Client: One phenylalanine on a helix of the target, shikimate kinase from a Bacteroidales bacterium, touches four side chains of my 67-residue minibinder. Here are the sequences.

Target: MRVFLIGFMFSGKSTVGKKLASIMNYNFIDTDKYFEQKYKISILDFFEKFGEEMFRKFEHDILKELVVKDNIIISTGGGLPCFNENMDIINQEGISIYLEMPFKAIINRQKNSKQKRPLLQNKTQEEIEEYLKALLTQREPIYKKSKITIEAQNVNFSALKEVIENT

Starting binder: MDWEYALAFLEFLVDRYEDALRDGGDERREELIAVLEMLPIFLEYVAEQLRNGDPPRRRRRHPRAAF

Co-folded model of the target and the binder:
Amino acid sequence: MRVFLIGFMFSGKSTVGKKLASIMNYNFIDTDKYFEQKYKISILDFFEKFGEEMFRKFEHDILKELVVKDNIIISTGGGLPCFNENMDIINQEGISIYLEMPFKAIINRQKNSKQKRPLLQNKTQEEIEEYLKALLTQREPIYKKSKITIEAQNVNFSALKEVIENT
Amino acid sequence: MDWEYALAFLEFLVDRYEDALRDGGDERREELIAVLEMLPIFLEYVAEQLRNGDPPRRRRRHPRAAF
């Protein structure tokens, strides 16, 4: 099977994805890390040099490459489901799981994150919070097209594995 | 489409090629290969923008020979 983890930035998709892959004896891929390893450029630098629209084209191409793999857990970048009809492809090619996280928890993780995000550069903390709230509001309807929705905090991996295998 | 981004990609390719010529090491070669792998996707993207969008508008260019 192919399992796609969907969620906003800072929701812990890669941490959950690695644990789930270990329990299911599946391979694990993070699409953002896969992009950077394949193209030898950081996502931040790519955005700065070539813009978001070109990044979304390359991101779509990575998704098409990954949907031919099997027995895999795929942690998707937070924007990936929202562009190029990628959410439809995900739901056609595998099992989508939305990791839902309260906005306050997202902001707490954002404040403690070392990872630089292209969409957050050159903003004050107040601007970041306003931006993220608007962005989550915009993206959440797409995330909720996922086949499975779970709370991102306190994941029961044995129960999640059973739900995936019975979907 | 912002044609400045299309020009920036071509400049990036040239820069990676020049880096590989200066430093024959494996890392520089892998970086050049990565940009060459990006090139078909970039070309497809530019062609799509030309077919589906407004004609390219005239933009200020950075002459390479001026340096």

Consultant: That is target Phe50, met by Tyr5, Ala8, Phe9 and Phe12 on the binder's first helix. The second helix runs past the target's Tyr39, Lys40, Met54, Lys57 and Phe58. All structures and binding outcomes here are computed, not measured. Each variant is compared with the baseline, the best design so far.

Client: Would binder Glu30→Asn, in the second helix, compromise the hold?

Consultant: Unlikely; the predicted hold stays about the same. Either side chain only grazes target Lys40, so the charge seems to contribute little here.

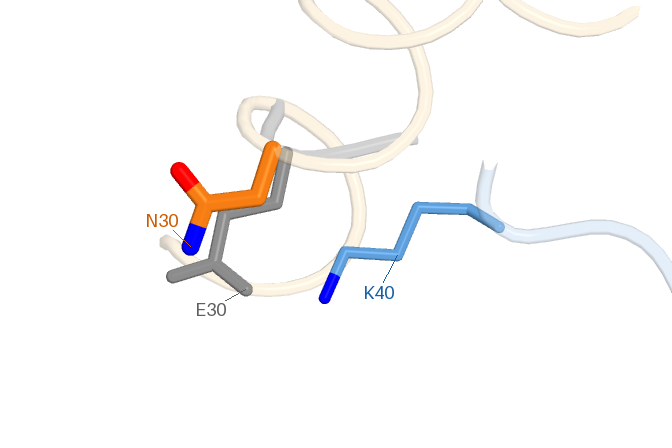
Glu30→Asn beside target Lys40, with the old side chain gray, the new one orange and target residues blue. These views use one predicted model apiece and draw its polar contacts as dashes; the description keeps to bonds found in a majority of the models.

Client: How would Phe12→Leu with Glu30→Gln change engagement?

Consultant: It weakens predicted engagement. Leu12 keeps target Phe50 but loses target Ile41, while Gln30 still just brushes Lys40. The binder shifts, and its Glu44 loses a salt bridge to target Lys57. The missing ring is a plausible cause, though not isolated.

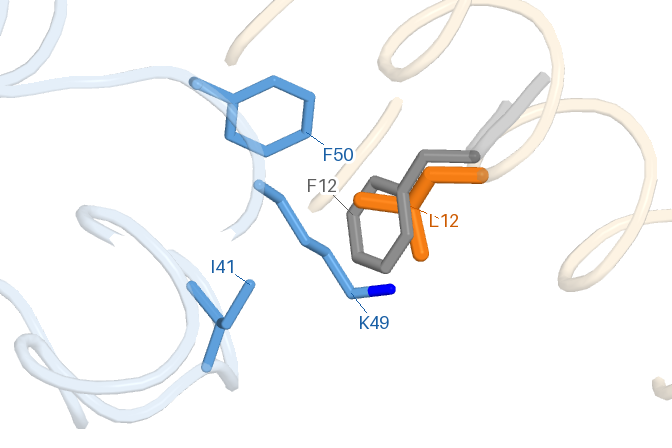
Phe12→Leu with target Ile41, Lys49 and Phe50.

Client: Is Ile41→Leu with Tyr45→Arg, on the binder's second helix, worth pursuing?

Consultant: No, it is predicted to bind far worse, with no reliable placement. In the baseline, binder Ile41 rests on target Lys57, Phe58 and Asp61, while Tyr45 hydrogen-bonds to Glu53 and lies against Met54 and Lys57. Either change could disturb that fit.

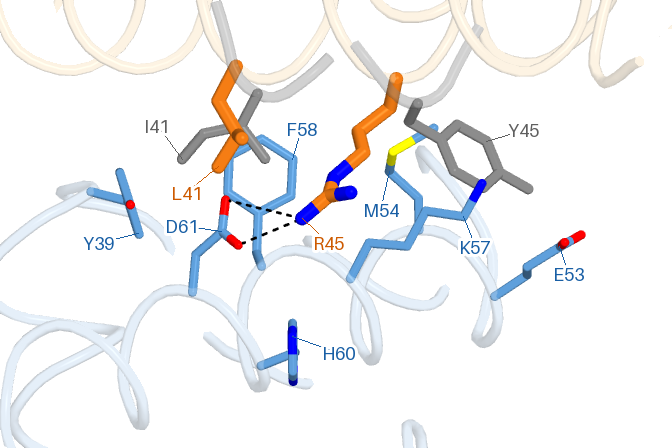
Ile41→Leu and Tyr45→Arg near target Glu53, Met54, Lys57, Phe58 and Asp61.

Client: Rank Phe9→Tyr against the baseline.

Consultant: The baseline is far stronger in the prediction. Phe9 sits against target Phe50, and one added hydroxyl leaves the docking uncertain. Perhaps a polar group is costly in these greasy surroundings.

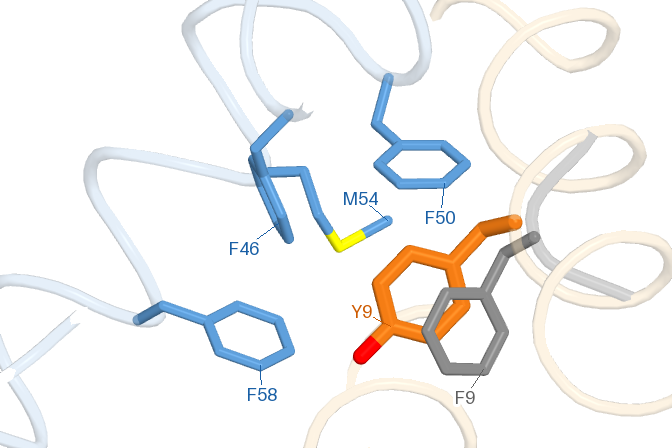
Phe9→Tyr among target Phe46, Phe50, Met54 and Phe58.

Client: Imagine only Arg16→Asp and Ala34→Val differ. How would affinity compare?

Consultant: Predicted affinity is far lower, and no dependable arrangement emerges. Arg16, on the first helix, only skims target Lys40; Ala34, on the second, nestles against Tyr39 and Lys40. The effects of reversed charge and added bulk can't be separated.

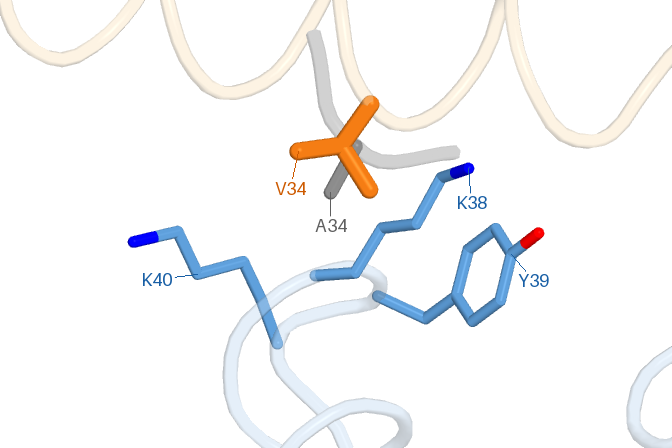
Ala34→Val beside target Lys38, Tyr39 and Lys40.

Client: I'm considering ordering Ala34→Asp with Met38→Trp. Better or worse?

Consultant: Much worse, by prediction, again without a trustworthy pose. Binder Met38 normally fits against target Tyr39, Phe46 and Phe58. A rigid tryptophan may crowd those rings, or aspartate may be hard to bury beside Tyr39.

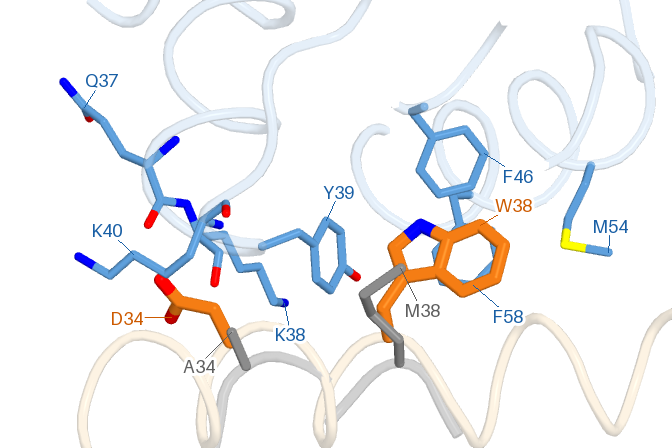
Ala34→Asp and Met38→Trp, overlaid on the baseline pose, near target Tyr39, Lys40, Phe46 and Phe58.

Client: Would binder Ile41→His with Tyr45→Leu compromise the hold?

Consultant: Yes, the predicted hold weakens. His41 keeps isoleucine's partners and adds a hydrogen bond to target Asp61, but Leu45 retains only Met54, losing Glu53 and Lys57. The binder moves, and its Glu48 bridge to Lys57 breaks. One new bond apparently can't cover those losses.

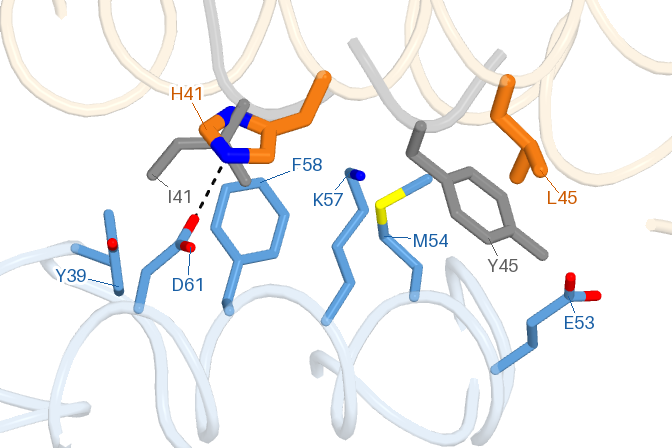
Ile41→His and Tyr45→Leu with target Glu53, Met54, Lys57 and Asp61.

Client: What do Phe9→Gln and Glu30→Arg do to engagement?

Consultant: They weaken it in the model. Gln9 still touches target Phe50 and hydrogen-bonds to the Lys49 backbone, but Arg30 brings positive charge close to Lys40. Despite some gains elsewhere, binder Tyr5 loses Lys49, Phe50 and Gly51. Either the polar swap or repulsion could be responsible.

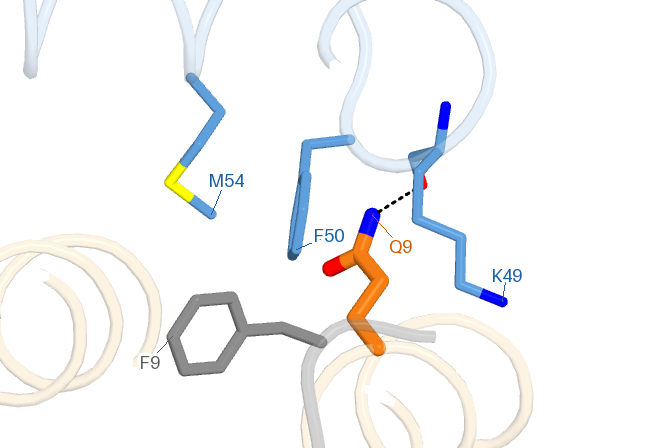
Phe9→Gln with target Lys49, Phe50 and Met54.

Client: Is Tyr5→Gln with Phe9→Tyr worth pursuing?

Consultant: No, predicted binding is worse. Gln5 gives up the tyrosine's contacts with target Lys49, Phe50 and Gly51. Tyr9 touches Phe50 and hydrogen-bonds to its backbone, yet binder Ala8 leaves that residue and Glu44 loses Lys57. The contacts don't explain why this pair suffers less than Phe9→Tyr alone.

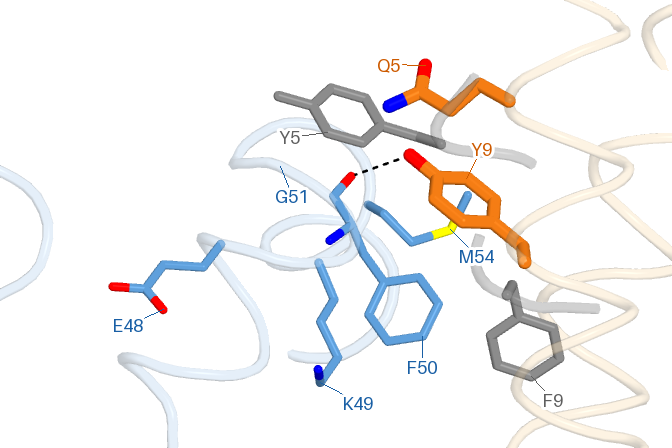
Tyr5→Gln and Phe9→Tyr near target Lys49, Phe50, Gly51 and Met54.

Client: Which binds more strongly, Phe9→Met or the baseline?

Consultant: The variant appears stronger in the prediction and becomes the baseline. Where phenylalanine meets only target Phe50, methionine also reaches Phe46, Met54 and Phe58. A flexible, nonpolar chain probably fits this hydrophobic cluster better than a rigid ring or polar amide. Binder Met38 loses Phe46, but Glu30 gains a salt bridge to Lys40, and Arg16 hydrogen-bonds to the Tyr39 backbone.

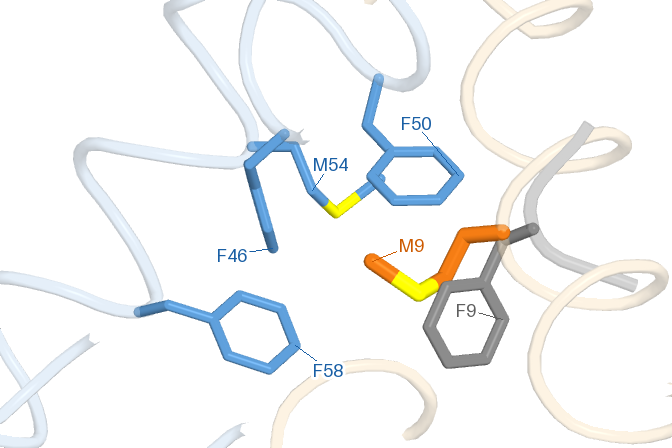
Phe9→Met among target Phe46, Phe50, Met54 and Phe58.

Client: Suppose the binder now gets Tyr5→Asp and Ile41→Val. How does affinity compare?

Consultant: Predicted affinity is comparable, so neither is kept. Asp5 retains only target Phe50. Val41 keeps Lys57, Phe58 and Asp61, dropping the Tyr39 contact that isoleucine makes in this baseline. Both smaller residues seem tolerated, though their effects could offset each other.

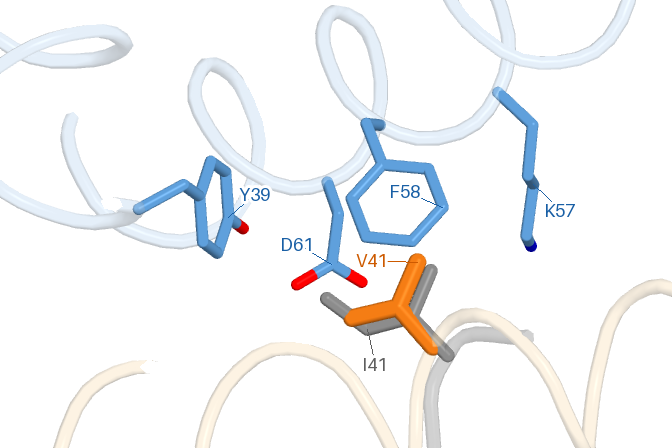
Binder Ile41→Val with target Tyr39, Lys57, Phe58 and Asp61.

Client: If I order Glu44→Asp with Tyr45→Arg, is it better or worse?

Consultant: Far worse; predicted binding drops sharply. The shorter Asp44 loses the salt bridge to target Lys57. Arg45 forms one with Glu53 and still touches Met54, but sets its charge beside Lys57. That lysine likely suffers from both a lost partner and a repulsive neighbour.

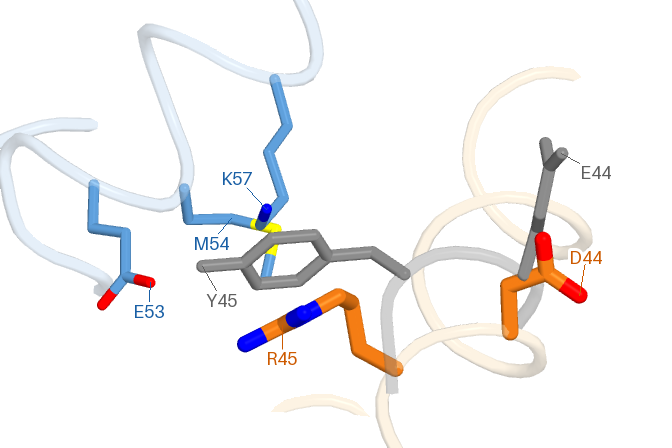
Glu44→Asp and Tyr45→Arg with target Glu53, Met54 and Lys57.

Client: Would Phe12→Leu with Met38→Ile loosen the hold?

Consultant: Yes, severely in the model, which gives no convincing pose. Binder Phe12 normally covers target Ile41 and Phe50, and Met38 meets Tyr39 and Phe58. Both replacements are hydrophobic, which suggests that shape matters at one or both positions.

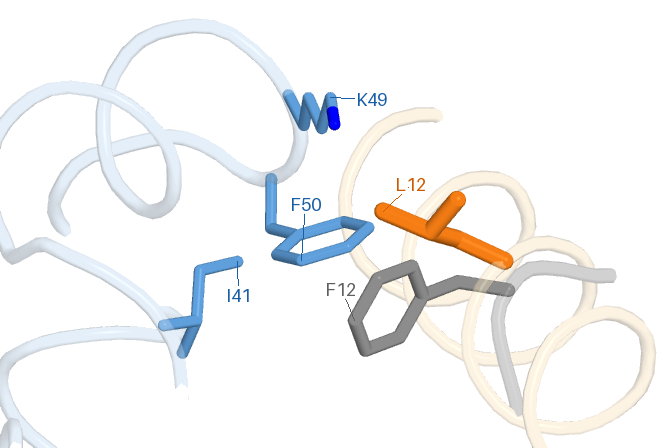
Phe12→Leu, overlaid on the baseline pose, with target Ile41, Lys49 and Phe50.

Client: How would binder Pro40→Arg with Ile41→Val change engagement?

Consultant: It strengthens predicted engagement, and both join Met9 in the baseline. Pro40 has no lasting target contact, whereas Arg40 bridges to Asp61, despite lying near positive Lys38. Val41 again loses only Tyr39, and binder Glu37 gains a bridge to Lys38. Removing proline may also steady the helix, but neither change is tested alone.

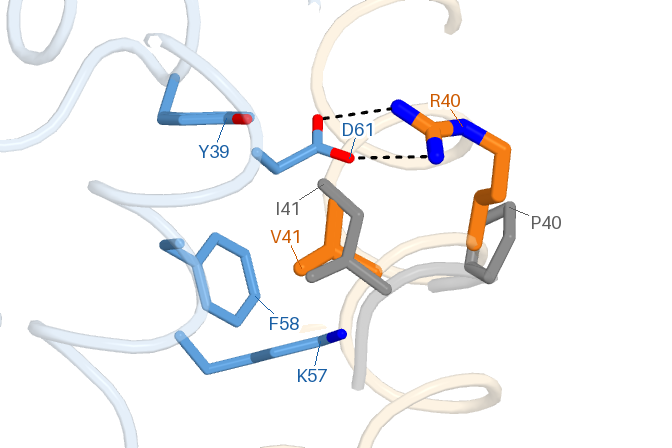
Pro40→Arg and Ile41→Val near target Tyr39, Lys57, Phe58 and Asp61.

Client: Is Glu37→Asp, in the second helix, worth pursuing?

Consultant: Not for binding, which is predicted to stay about the same. Aspartate still touches target Lys38 but loses the salt bridge, suggesting that bridge is dispensable.

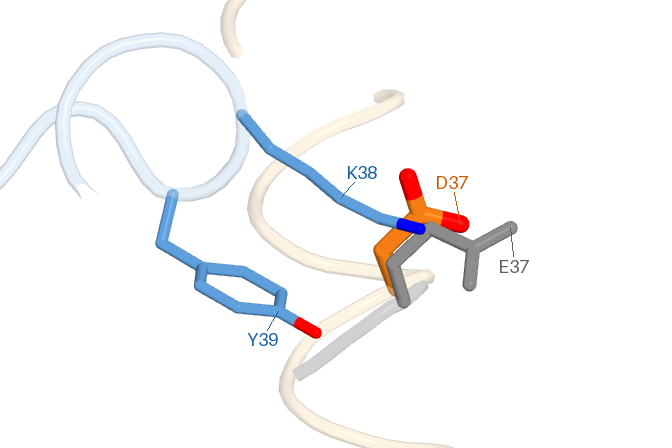
Glu37→Asp beside target Lys38 and Tyr39.

Client: Rank Pro63→Ala with Ala66→Val against the baseline.

Consultant: They look equivalent in the prediction. Both positions lie in the binder's tail, with no persistent target contact before or after.

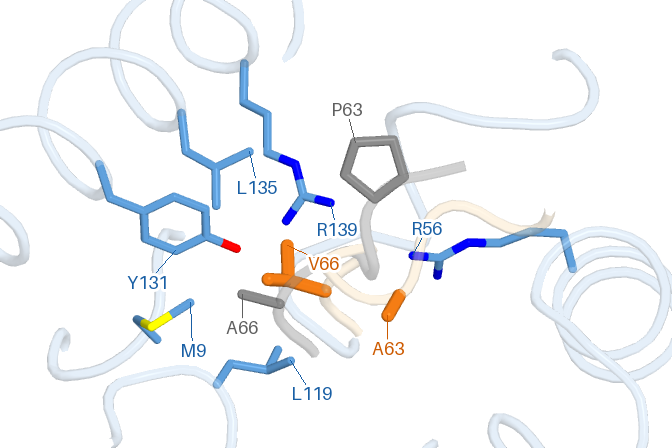
Pro63→Ala and Ala66→Val, with target residues including Arg56, Leu119 and Tyr131.

Client: Imagine Leu10→Ile with Ala34→Val. What happens to affinity?

Consultant: Modelled affinity is roughly unchanged. Position 10, on the first helix, stays out of contact. Val34 trades target Tyr39 and Lys40 for Lys38, and binder Glu30 loses its Lys40 bridge. So valine can be accommodated here, although its earlier pairing with Arg16→Asp, on another baseline, fares badly.

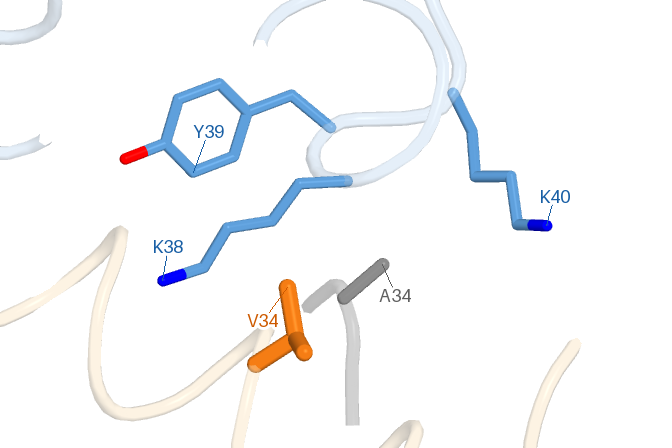
Ala34→Val with target Lys38, Tyr39 and Lys40.

Client: Would ordering binder Arg57→Thr get me better or worse binding?

Consultant: Neither; predicted binding is about the same. This loop position makes no sustained target contact with either side chain.

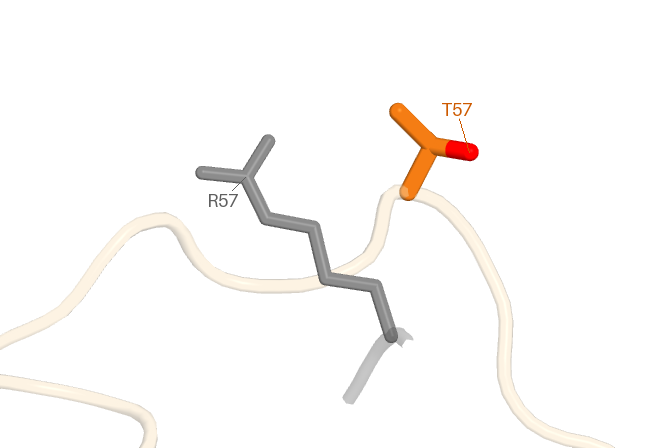
Binder Arg57→Thr, with the old binder overlaid on the new pose and no target residue near enough to draw.

Client: Which design comes out best overall?

Consultant: The one carrying Phe9→Met, Pro40→Arg and Ile41→Val. It is predicted to bind far better than the start, with a confidently modelled interface.

Final binder: MDWEYALAMLEFLVDRYEDALRDGGDERREELIAVLEMLRVFLEYVAEQLRNGDPPRRRRRHPRAAF

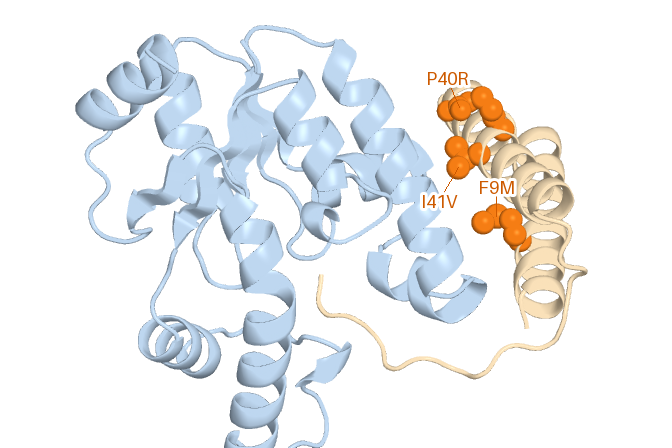
The final complex, with the target pale blue, the binder pale orange and the changed side chains as orange spheres.

Client: So what does this target want from a binder?

Consultant: The predictions favor nonpolar coverage of target Phe46, Phe50, Met54 and Phe58. Methionine at binder position 9 reaches all four and gives the only gain isolated to one change. Around it, they favor Phe12 against target Ile41 and Phe50, Met38 against Tyr39 and Phe58, and a compact valine or isoleucine at 41.

Along the polar edge, they favor binder Tyr45 across target Glu53, Met54 and Lys57, long acidic Glu44 and Glu48 reaching Lys57, and Arg40, alongside Val41, reaching Asp61. Support for Phe12, Met38, Glu44 and Tyr45 comes from paired changes, and Glu48 is never varied.

They disfavor tyrosine at binder position 9, and less certainly glutamine there, aspartate at 34 together with tryptophan at 38, and arginine at 30 or 45, beside target Lys40 or Lys57. The changes tried in the binder's loop and tail offer no predicted gain.